# Fitting a minibinder to a DUF2505 family protein

The target is a DUF2505 family protein from a Myxococcales bacterium: MSHVFACSPAELLSVLDDPSFDERMSARTGVVREVLERKEDESGSYVRFRVTANKEIPAVMAKAIGADRIRYEQESRRAAGSTTLAWTIIPMVLASKFQGSGTTTVRATATGCERVIEGELVVKVPIVGKQMEAKLLESVEESYNQAAALAAEMLAERAAGA

The starting design is a 71-residue minibinder: RRKKTVEEEFIEMSNVQIGKIRELRELREELKESGADEELIKEVEDMEKEAKEGLKVVDLLYLSHGQFVLQ

Computed backbone of the complex, before any changes:
């Protein structure tokens, strides 16, 4: 999936890295992201996030699965000079049942830039796993659409002198 | 034809898992009553356990629906 923006790749990345971006996304989605680790050097960058949903797991279910909150972590790596971010999901709940990895690329275009997201999300449940993957992908797509909308809003705000 | 809600879709997936669990339990009981090989019985027990784990995954995904944000 992809979105287009009327700005340079560097301008888009600056918006996505803005601390207010995560804050405003959290207000819209109810999901909290925490930076656990950030490294940057001459070879590239690395970031690890913890993502926590604001819904609590019902007590009976929490005992069954060994967790009281819906939580996962994301590792992201980008080589120096690249606009491609390689990401991997580290599930924290029912971890053996999930896998996720892929890339996010920001490309310059004639009219601005394009952010392209490619990857796989796997749910390892016989019979219904593909259906569950489809529902998970719909949720992820909606969140990327919301992120693109917010990024466009923030770009417009910056252009207006904010 | 109205579009299914997210809740309806997750209920359908849950019902599939519940039906599978029931079928495997019944098969396990039939195999034990017939004196089937213990290795076959163990295979069915493992399938039953996996189906129960799958039901937990369906429930977790429903609770977390709309709360996955990749960046």
């Amino acid at each position: 999936m992809s979105h287009v923006f009327a700005c340079s790749p560097a301008e888009l990345l600056s918006v996505l890295d803005d601390p207010s971006f995560d804050e405003r996304m959290s207000a819209r989605t109810g999901v909290v992201r925490e930076v656990l680790e950030r490294k940057e050097d001459e070879s590239g960058s690395y970031v690890r996030f913890r993502v926590t949903a604001n819904k609590e797991i019902p007590a009976v279910m929490a005992k069954a699965i060994g967790a009281d909150r819906i939580r996962y972590e994301q590792e992201s790596r980008r080589a120096a000079g690249s606009t491609t971010l390689a990401w991997t999901i580290i599930p924290m709940v029912l971890a053996s049942k999930f896998q996720g990895s892929g890339t996010t690329t920001v490309r310059a275009t004639a009219t601005g830039c394009e952010r392209v997201i490619e990857g796989e999300l796997v749910v390892k449940v016989p019979i219904v796993g593909k259906q569950m993957e489809a529902k998970l992908l719909e949720s992820v797509e909606e969140s990327y659409n919301q992120a693109a909308a917010l990024a466009a809003e923030m770009l417009a705000e910056r252009a207006a002198g904010a | 034809r109205r579009k299914k809600t997210v809740e309806e879709e997750f209920i359908e997936m849950s019902n599939v898992q519940i039906g599978k669990i029931r079928e495997l339990r019944e098969l396990r009981e039939e195999l034990k009553e017939s004196g089937a090989d213990e290795e076959l019985i163990k295979e069915v027990e493992d399938m039953e356990k996996e189906a129960k784990e799958g039901l937990k995954v369906v429930d977790l995904l429903y609770l977390s629906h709309g709360q996955f944000v990749l960046q």

The binder has two helices and a C-terminal tail. Helix 1 rests against target I127, V128, M132 and K135. Helix 2 meets a greasy surface that includes target M61, I70, L94 and F98, and the tail runs past target Y72, S139 and S143.

All structures and outcomes here are computed predictions, untested by experiment. Each candidate adds mutations to the baseline, the best binder so far. Residues belong to the binder unless marked as the target's.

## Helix 2 and the tail

After E53→P, L70→M and Q71→N, does predicted binding go down? Yes, it does, and the baseline stays. In the tail, L70 nestles against target W87, I89, V140 and Y144, while Q71 hydrogen-bonds to target Q74 and R115. E53 only grazes the target, but proline there could disrupt helix 2. The candidate cannot be placed reliably, so its contacts and the culprit remain unknown.

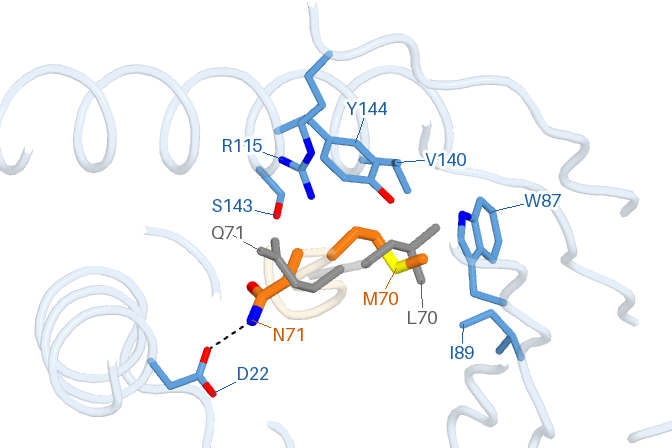
L70→M and Q71→N near target W87, R115 and Y144, with old side chains gray, new ones orange and target residues blue. Each close-up shows one of several predicted models, with close polar atoms joined by dashes; a bond that most other predictions lack is treated as absent in the text.

How does predicted affinity change with V57→A and H65→Y? It rises, and both mutations enter the baseline. On helix 2, alanine keeps valine's contact with target K97 and F98 but gives up target V125 and M132. At the start of the tail, histidine only brushes target S139, whereas tyrosine lies against target K135 and S139 and hydrogen-bonds to target E138. Its longer reach and hydroxyl plausibly help, though either mutation could be responsible.

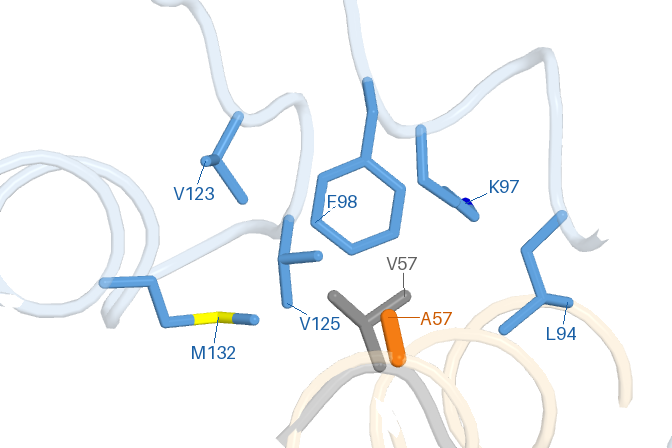
V57→A beside target K97, F98, V125 and M132.

Should a candidate with K4→L and K56→P be expected to bind worse than the baseline? No, about the same, so neither is kept. Position 4, in the N-terminal loop, makes no lasting contact either way. On helix 2, lysine and proline both just skim target M61 and L94. Proline usually strains a helix, but no net cost shows here.

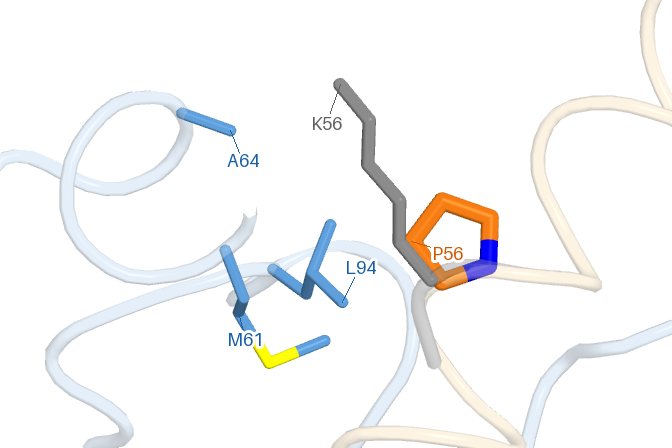
K56→P near target M61, A64 and L94.

With K20→Y, L60→W and F68→G, is predicted binding increased, decreased or unchanged? Increased, and all three carry forward. On helix 1, tyrosine reaches target P126 and I127, where the baseline's lysine has no stable partner. On helix 2, tryptophan keeps leucine's contact with target I70 and L94 and trades target V93 for I65 and F98. Both rings offer broad faces to nonpolar surfaces. Glycine surrenders phenylalanine's hold on target Y72, L136 and S143, but may let the tail resettle, since L70 now meets target L136. The separate contributions are unresolved.

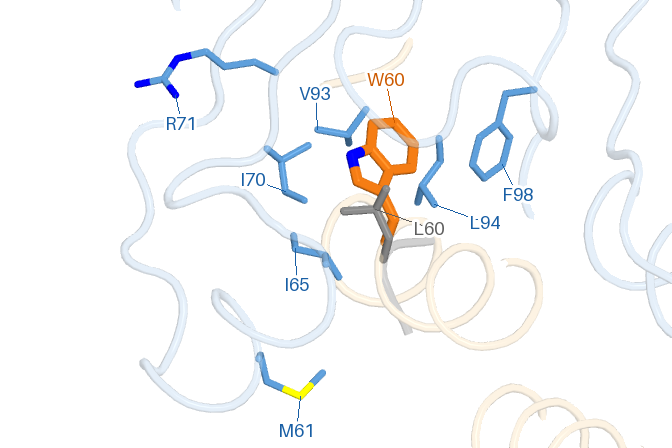
L60→W among target I65, I70, L94 and F98.

Is the effect of Y65→F, Q67→F and Q71→Y on predicted affinity positive, negative or null? Strongly negative, so they are dropped. Without its hydroxyl, residue 65 loses the hydrogen bond to target E138 and moves to target F98 and L136. Residue 67 leaves target K55 for T29, E142 and Q146. Residue 71 exchanges a backbone hydrogen bond to target Y72 for a site around target F21 and D22. Together, the rings seem to pull the tail into a less favorable arrangement.

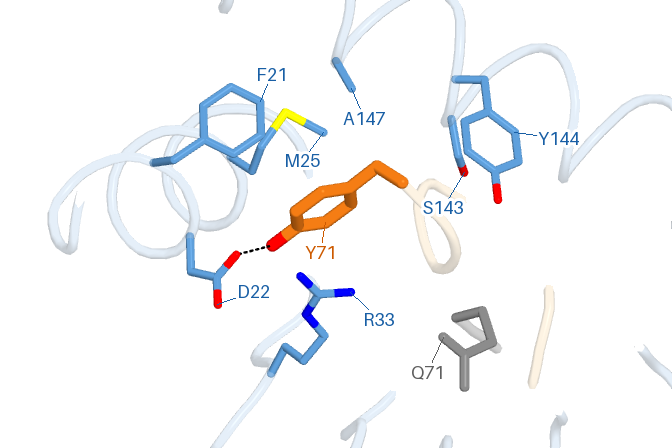
Q71→Y near target F21, D22, M25 and R33, with the old binder laid onto the new pose.

## The contact face of helix 2

Does V58→I lower predicted binding? Yes, and valine stays. Valine touches target M132, and isoleucine keeps that contact while adding target V128. The contacts do not explain the loss, a reminder that touching more of the target need not help.

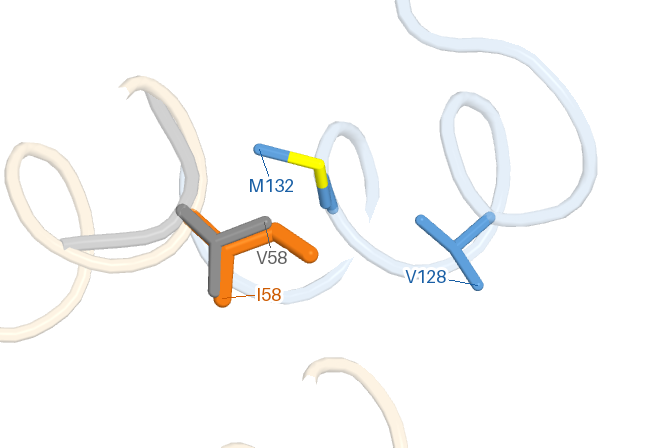
V58→I beside target V128 and M132.

What happens to predicted affinity with E53→A, S64→F and G66→A? It falls sharply, and the baseline stands. Position 53 remains marginal. At the end of helix 2, phenylalanine presses against target I70 and Y72, where serine makes only light contact with target I70 and S139. Alanine at 66 loses glycine's slight touch on target S139. Crowding or stiffening where the helix becomes the tail is a possible cause.

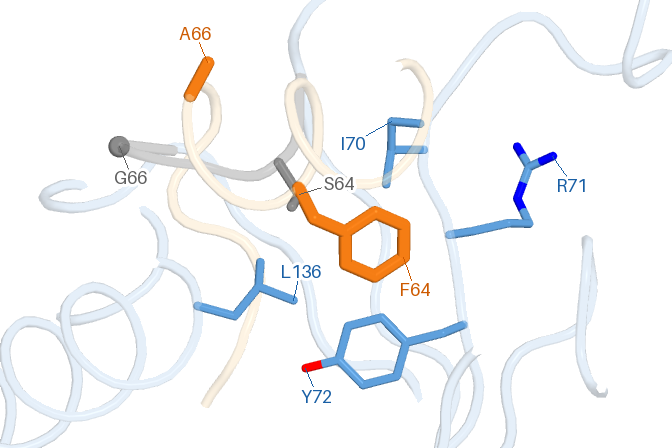
S64→F and G66→A near target I70, Y72 and L136.

Is the A57→L candidate expected to bind worse than the baseline? Yes, far worse, so alanine remains. Alanine sits against target K97 and F98, while the leucine version has no dependable modelled position on the target. Because this mutation comes alone, it suggests that the spot has too little room for leucine, however well its greasiness matches.

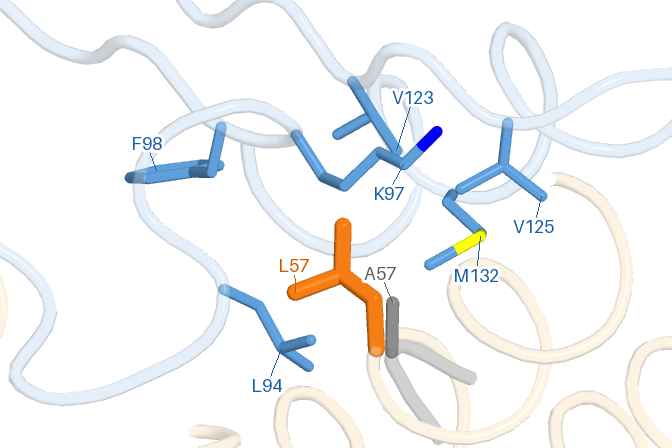
A57→L among target K97, F98, V123 and M132.

Do V16→L, L63→W and S64→H leave predicted binding increased, decreased or unchanged? Greatly decreased, and none is kept. On helix 1, residue 16 retains target V128 but loses target I127. Leucine at 63 touches target I57, M61, I65 and I70, whereas tryptophan leaves target I65 and I70 for K55 and P58. Histidine at 64 leans on target I70 more than serine does. Losing the aliphatic fit at 63 may matter, though it is not isolated.

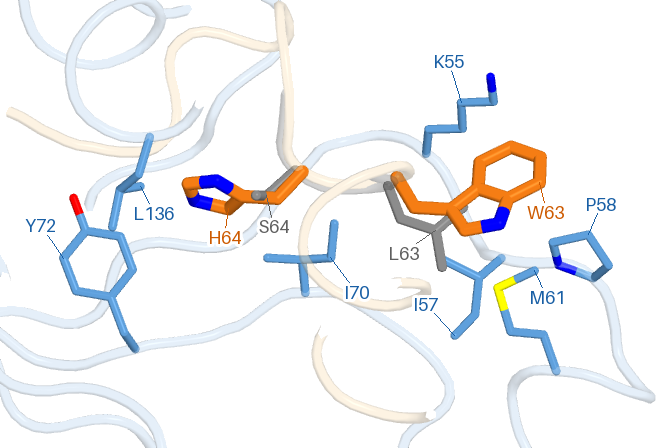
L63→W and S64→H near target K55, P58, M61 and I70.

Is the predicted effect of Q17→H with A57→V positive, negative or null? Strongly negative, leaving the baseline in place. Q17 on helix 1 skirts target V125, P126 and V128, and A57 meets target K97 and F98. The candidate yields no trustworthy complex for comparison. A preference for a small residue at 57 would fit, but the starting design docks with valine there, so histidine or the changed surroundings may contribute.

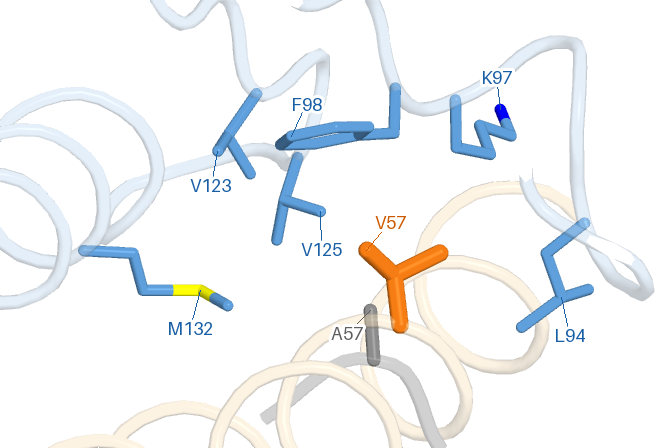
A57→V among target K97, F98, V125 and M132.

## The tail and the neighboring helical turns

After L70→F, does modelled binding go down? No, it goes up, and phenylalanine joins the baseline. It preserves leucine's contacts with target Y72, L136 and V140 and the backbone hydrogen bond to target S143. It also reaches target S139, while the V69 backbone gains a hydrogen bond to target S143. The larger ring probably fills this site better and steadies the tail.

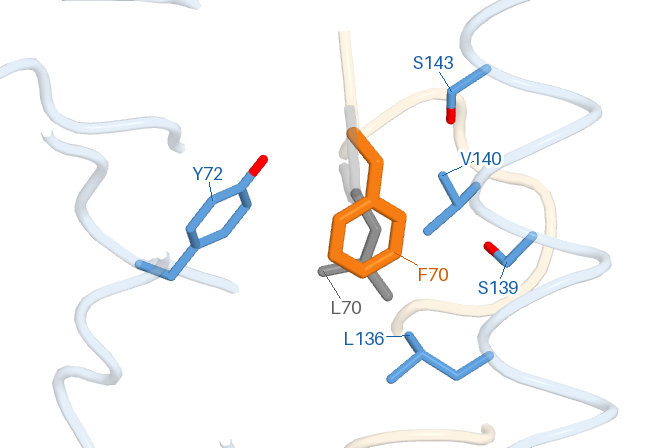
L70→F among target Y72, L136, S139 and V140.

How does predicted affinity respond to G19→A and L63→Y? It falls, so both are set aside. Position 19 on helix 1 has no persistent contact in either form. Tyrosine at 63 gains target K55 and P58 but loses target I65, which also slips away from W60. This echoes tryptophan at 63 and suggests that leucine fits better, although neither ring is tried alone.

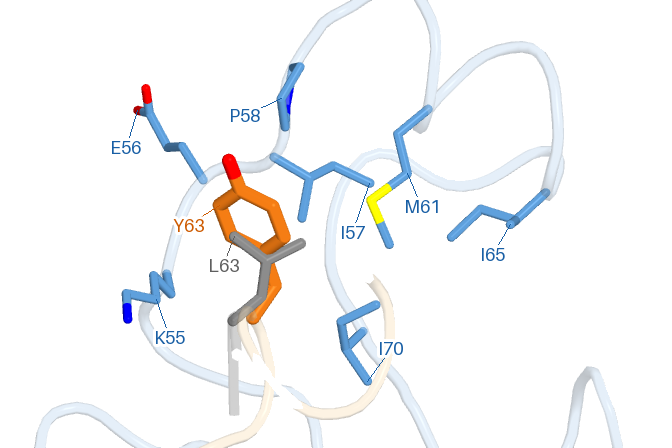
L63→Y near target K55, P58, M61 and I65.

Should we expect G54→W, W60→F and G66→N to weaken binding relative to the baseline? Yes, by a wide margin, and none carries forward. On helix 2, W54 lies against target K97, V125 and P126, a patch glycine hardly reaches. F60 keeps tryptophan's partners and adds target V93. N66 loses glycine's backbone hydrogen bond to target S139 and only grazes target K55. Y20 also lets go of target P126 and I127, so the bulk at 54 may displace it, while the tail may miss its flexible glycine.

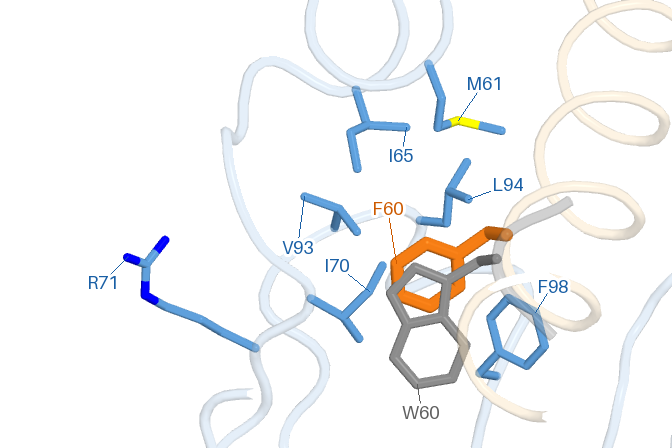
W60→F among target I65, I70, V93 and F98.

With E50→D, D59→F and S64→A, all on helix 2, is computed binding increased, decreased or unchanged? Increased, making this the new baseline. Aspartate at 50 preserves the salt bridge and backbone hydrogen bond to target K97. Phenylalanine at 59 replaces a charge beside target M61 and extends to target A64. Alanine at binder position 64 touches target I70, as serine does. A better nonpolar match is a reasonable explanation, though the credit belongs to the group.

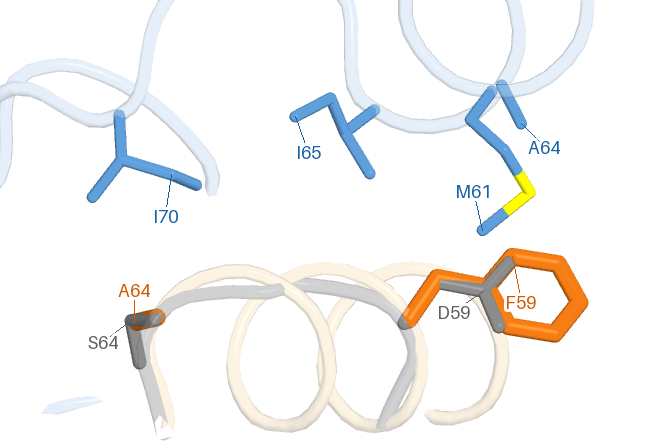
D59→F and S64→A near target M61, A64 and I70.

## Along helix 1

Is the effect of E9→Q, V16→T and E30→F on predicted affinity positive, negative or null? Essentially null, so the baseline holds. Glutamine replaces the salt bridge to target K135 with a hydrogen bond. Threonine, shaped much like valine, keeps target I127 and V128. Neither residue at 30 engages the target consistently.

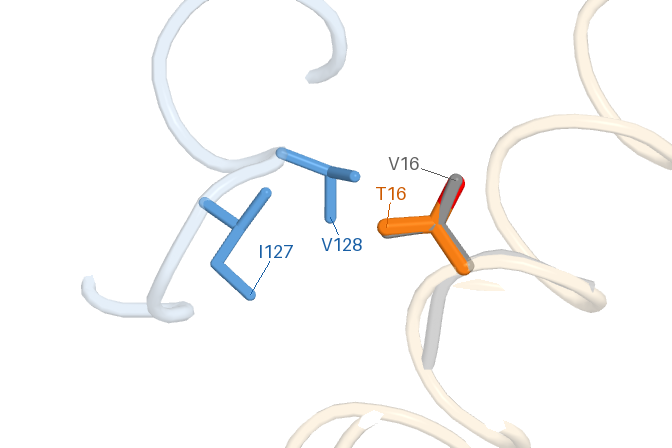
V16→T beside target I127 and V128.

Does predicted binding drop after E26→A and E29→K? No, it stays level, and neither is adopted. These positions have no regular target partner before or after, which may be why removing one charge and reversing another matters so little.

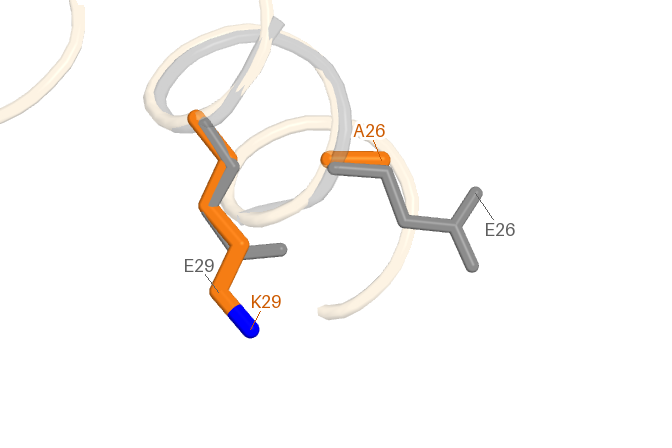
E26→A and E29→K, with no target residue close enough to draw.

## What this target wants

The best design carries K20→Y, E50→D, V57→A, D59→F, L60→W, S64→A, H65→Y, F68→G and L70→F. It is predicted to bind far better than the start, and its interface is modelled with confidence.

Its sequence is: RRKKTVEEEFIEMSNVQIGYIRELRELREELKESGADEELIKEVEDMEKDAKEGLKAVFWLYLAYGQGVFQ

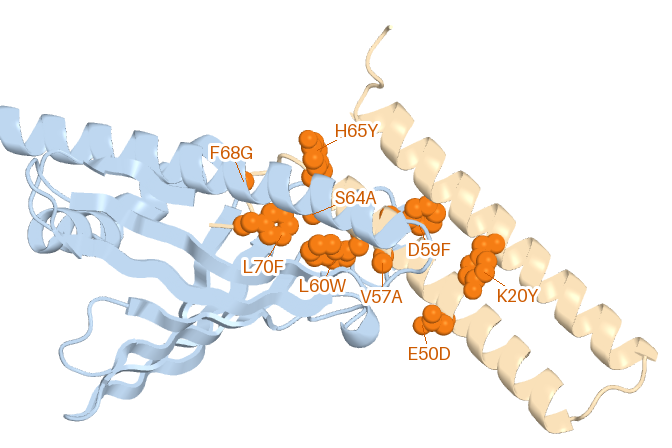
The final complex, with the target pale blue, the binder pale orange and side chains that differ from the start as orange spheres.

The predictions favor a nonpolar face on helix 2 with carefully placed bulk: F59 over target M61 and A64, W60 against target I65, I70, L94 and F98, and leucines at 61 and 63. They favor alanine at 57 and 64 and valine over isoleucine at 58, while an acidic residue at 50 pairs with target K97.

In the tail, the preferred design uses Y65 to hydrogen-bond to target E138, glycines at 66 and 68, and F70 against target Y72, L136 and V140. On helix 1, M13, V16 and Y20 cover the nonpolar patch around target I127 and V128.

The clearest things to avoid are leucine at 57 and isoleucine at 58, each unfavorable alone. Rings at 54, 63 or 64, replacements for G66, and a tail loaded with further aromatics also fare poorly in the predictions, though that evidence comes only from combined mutations.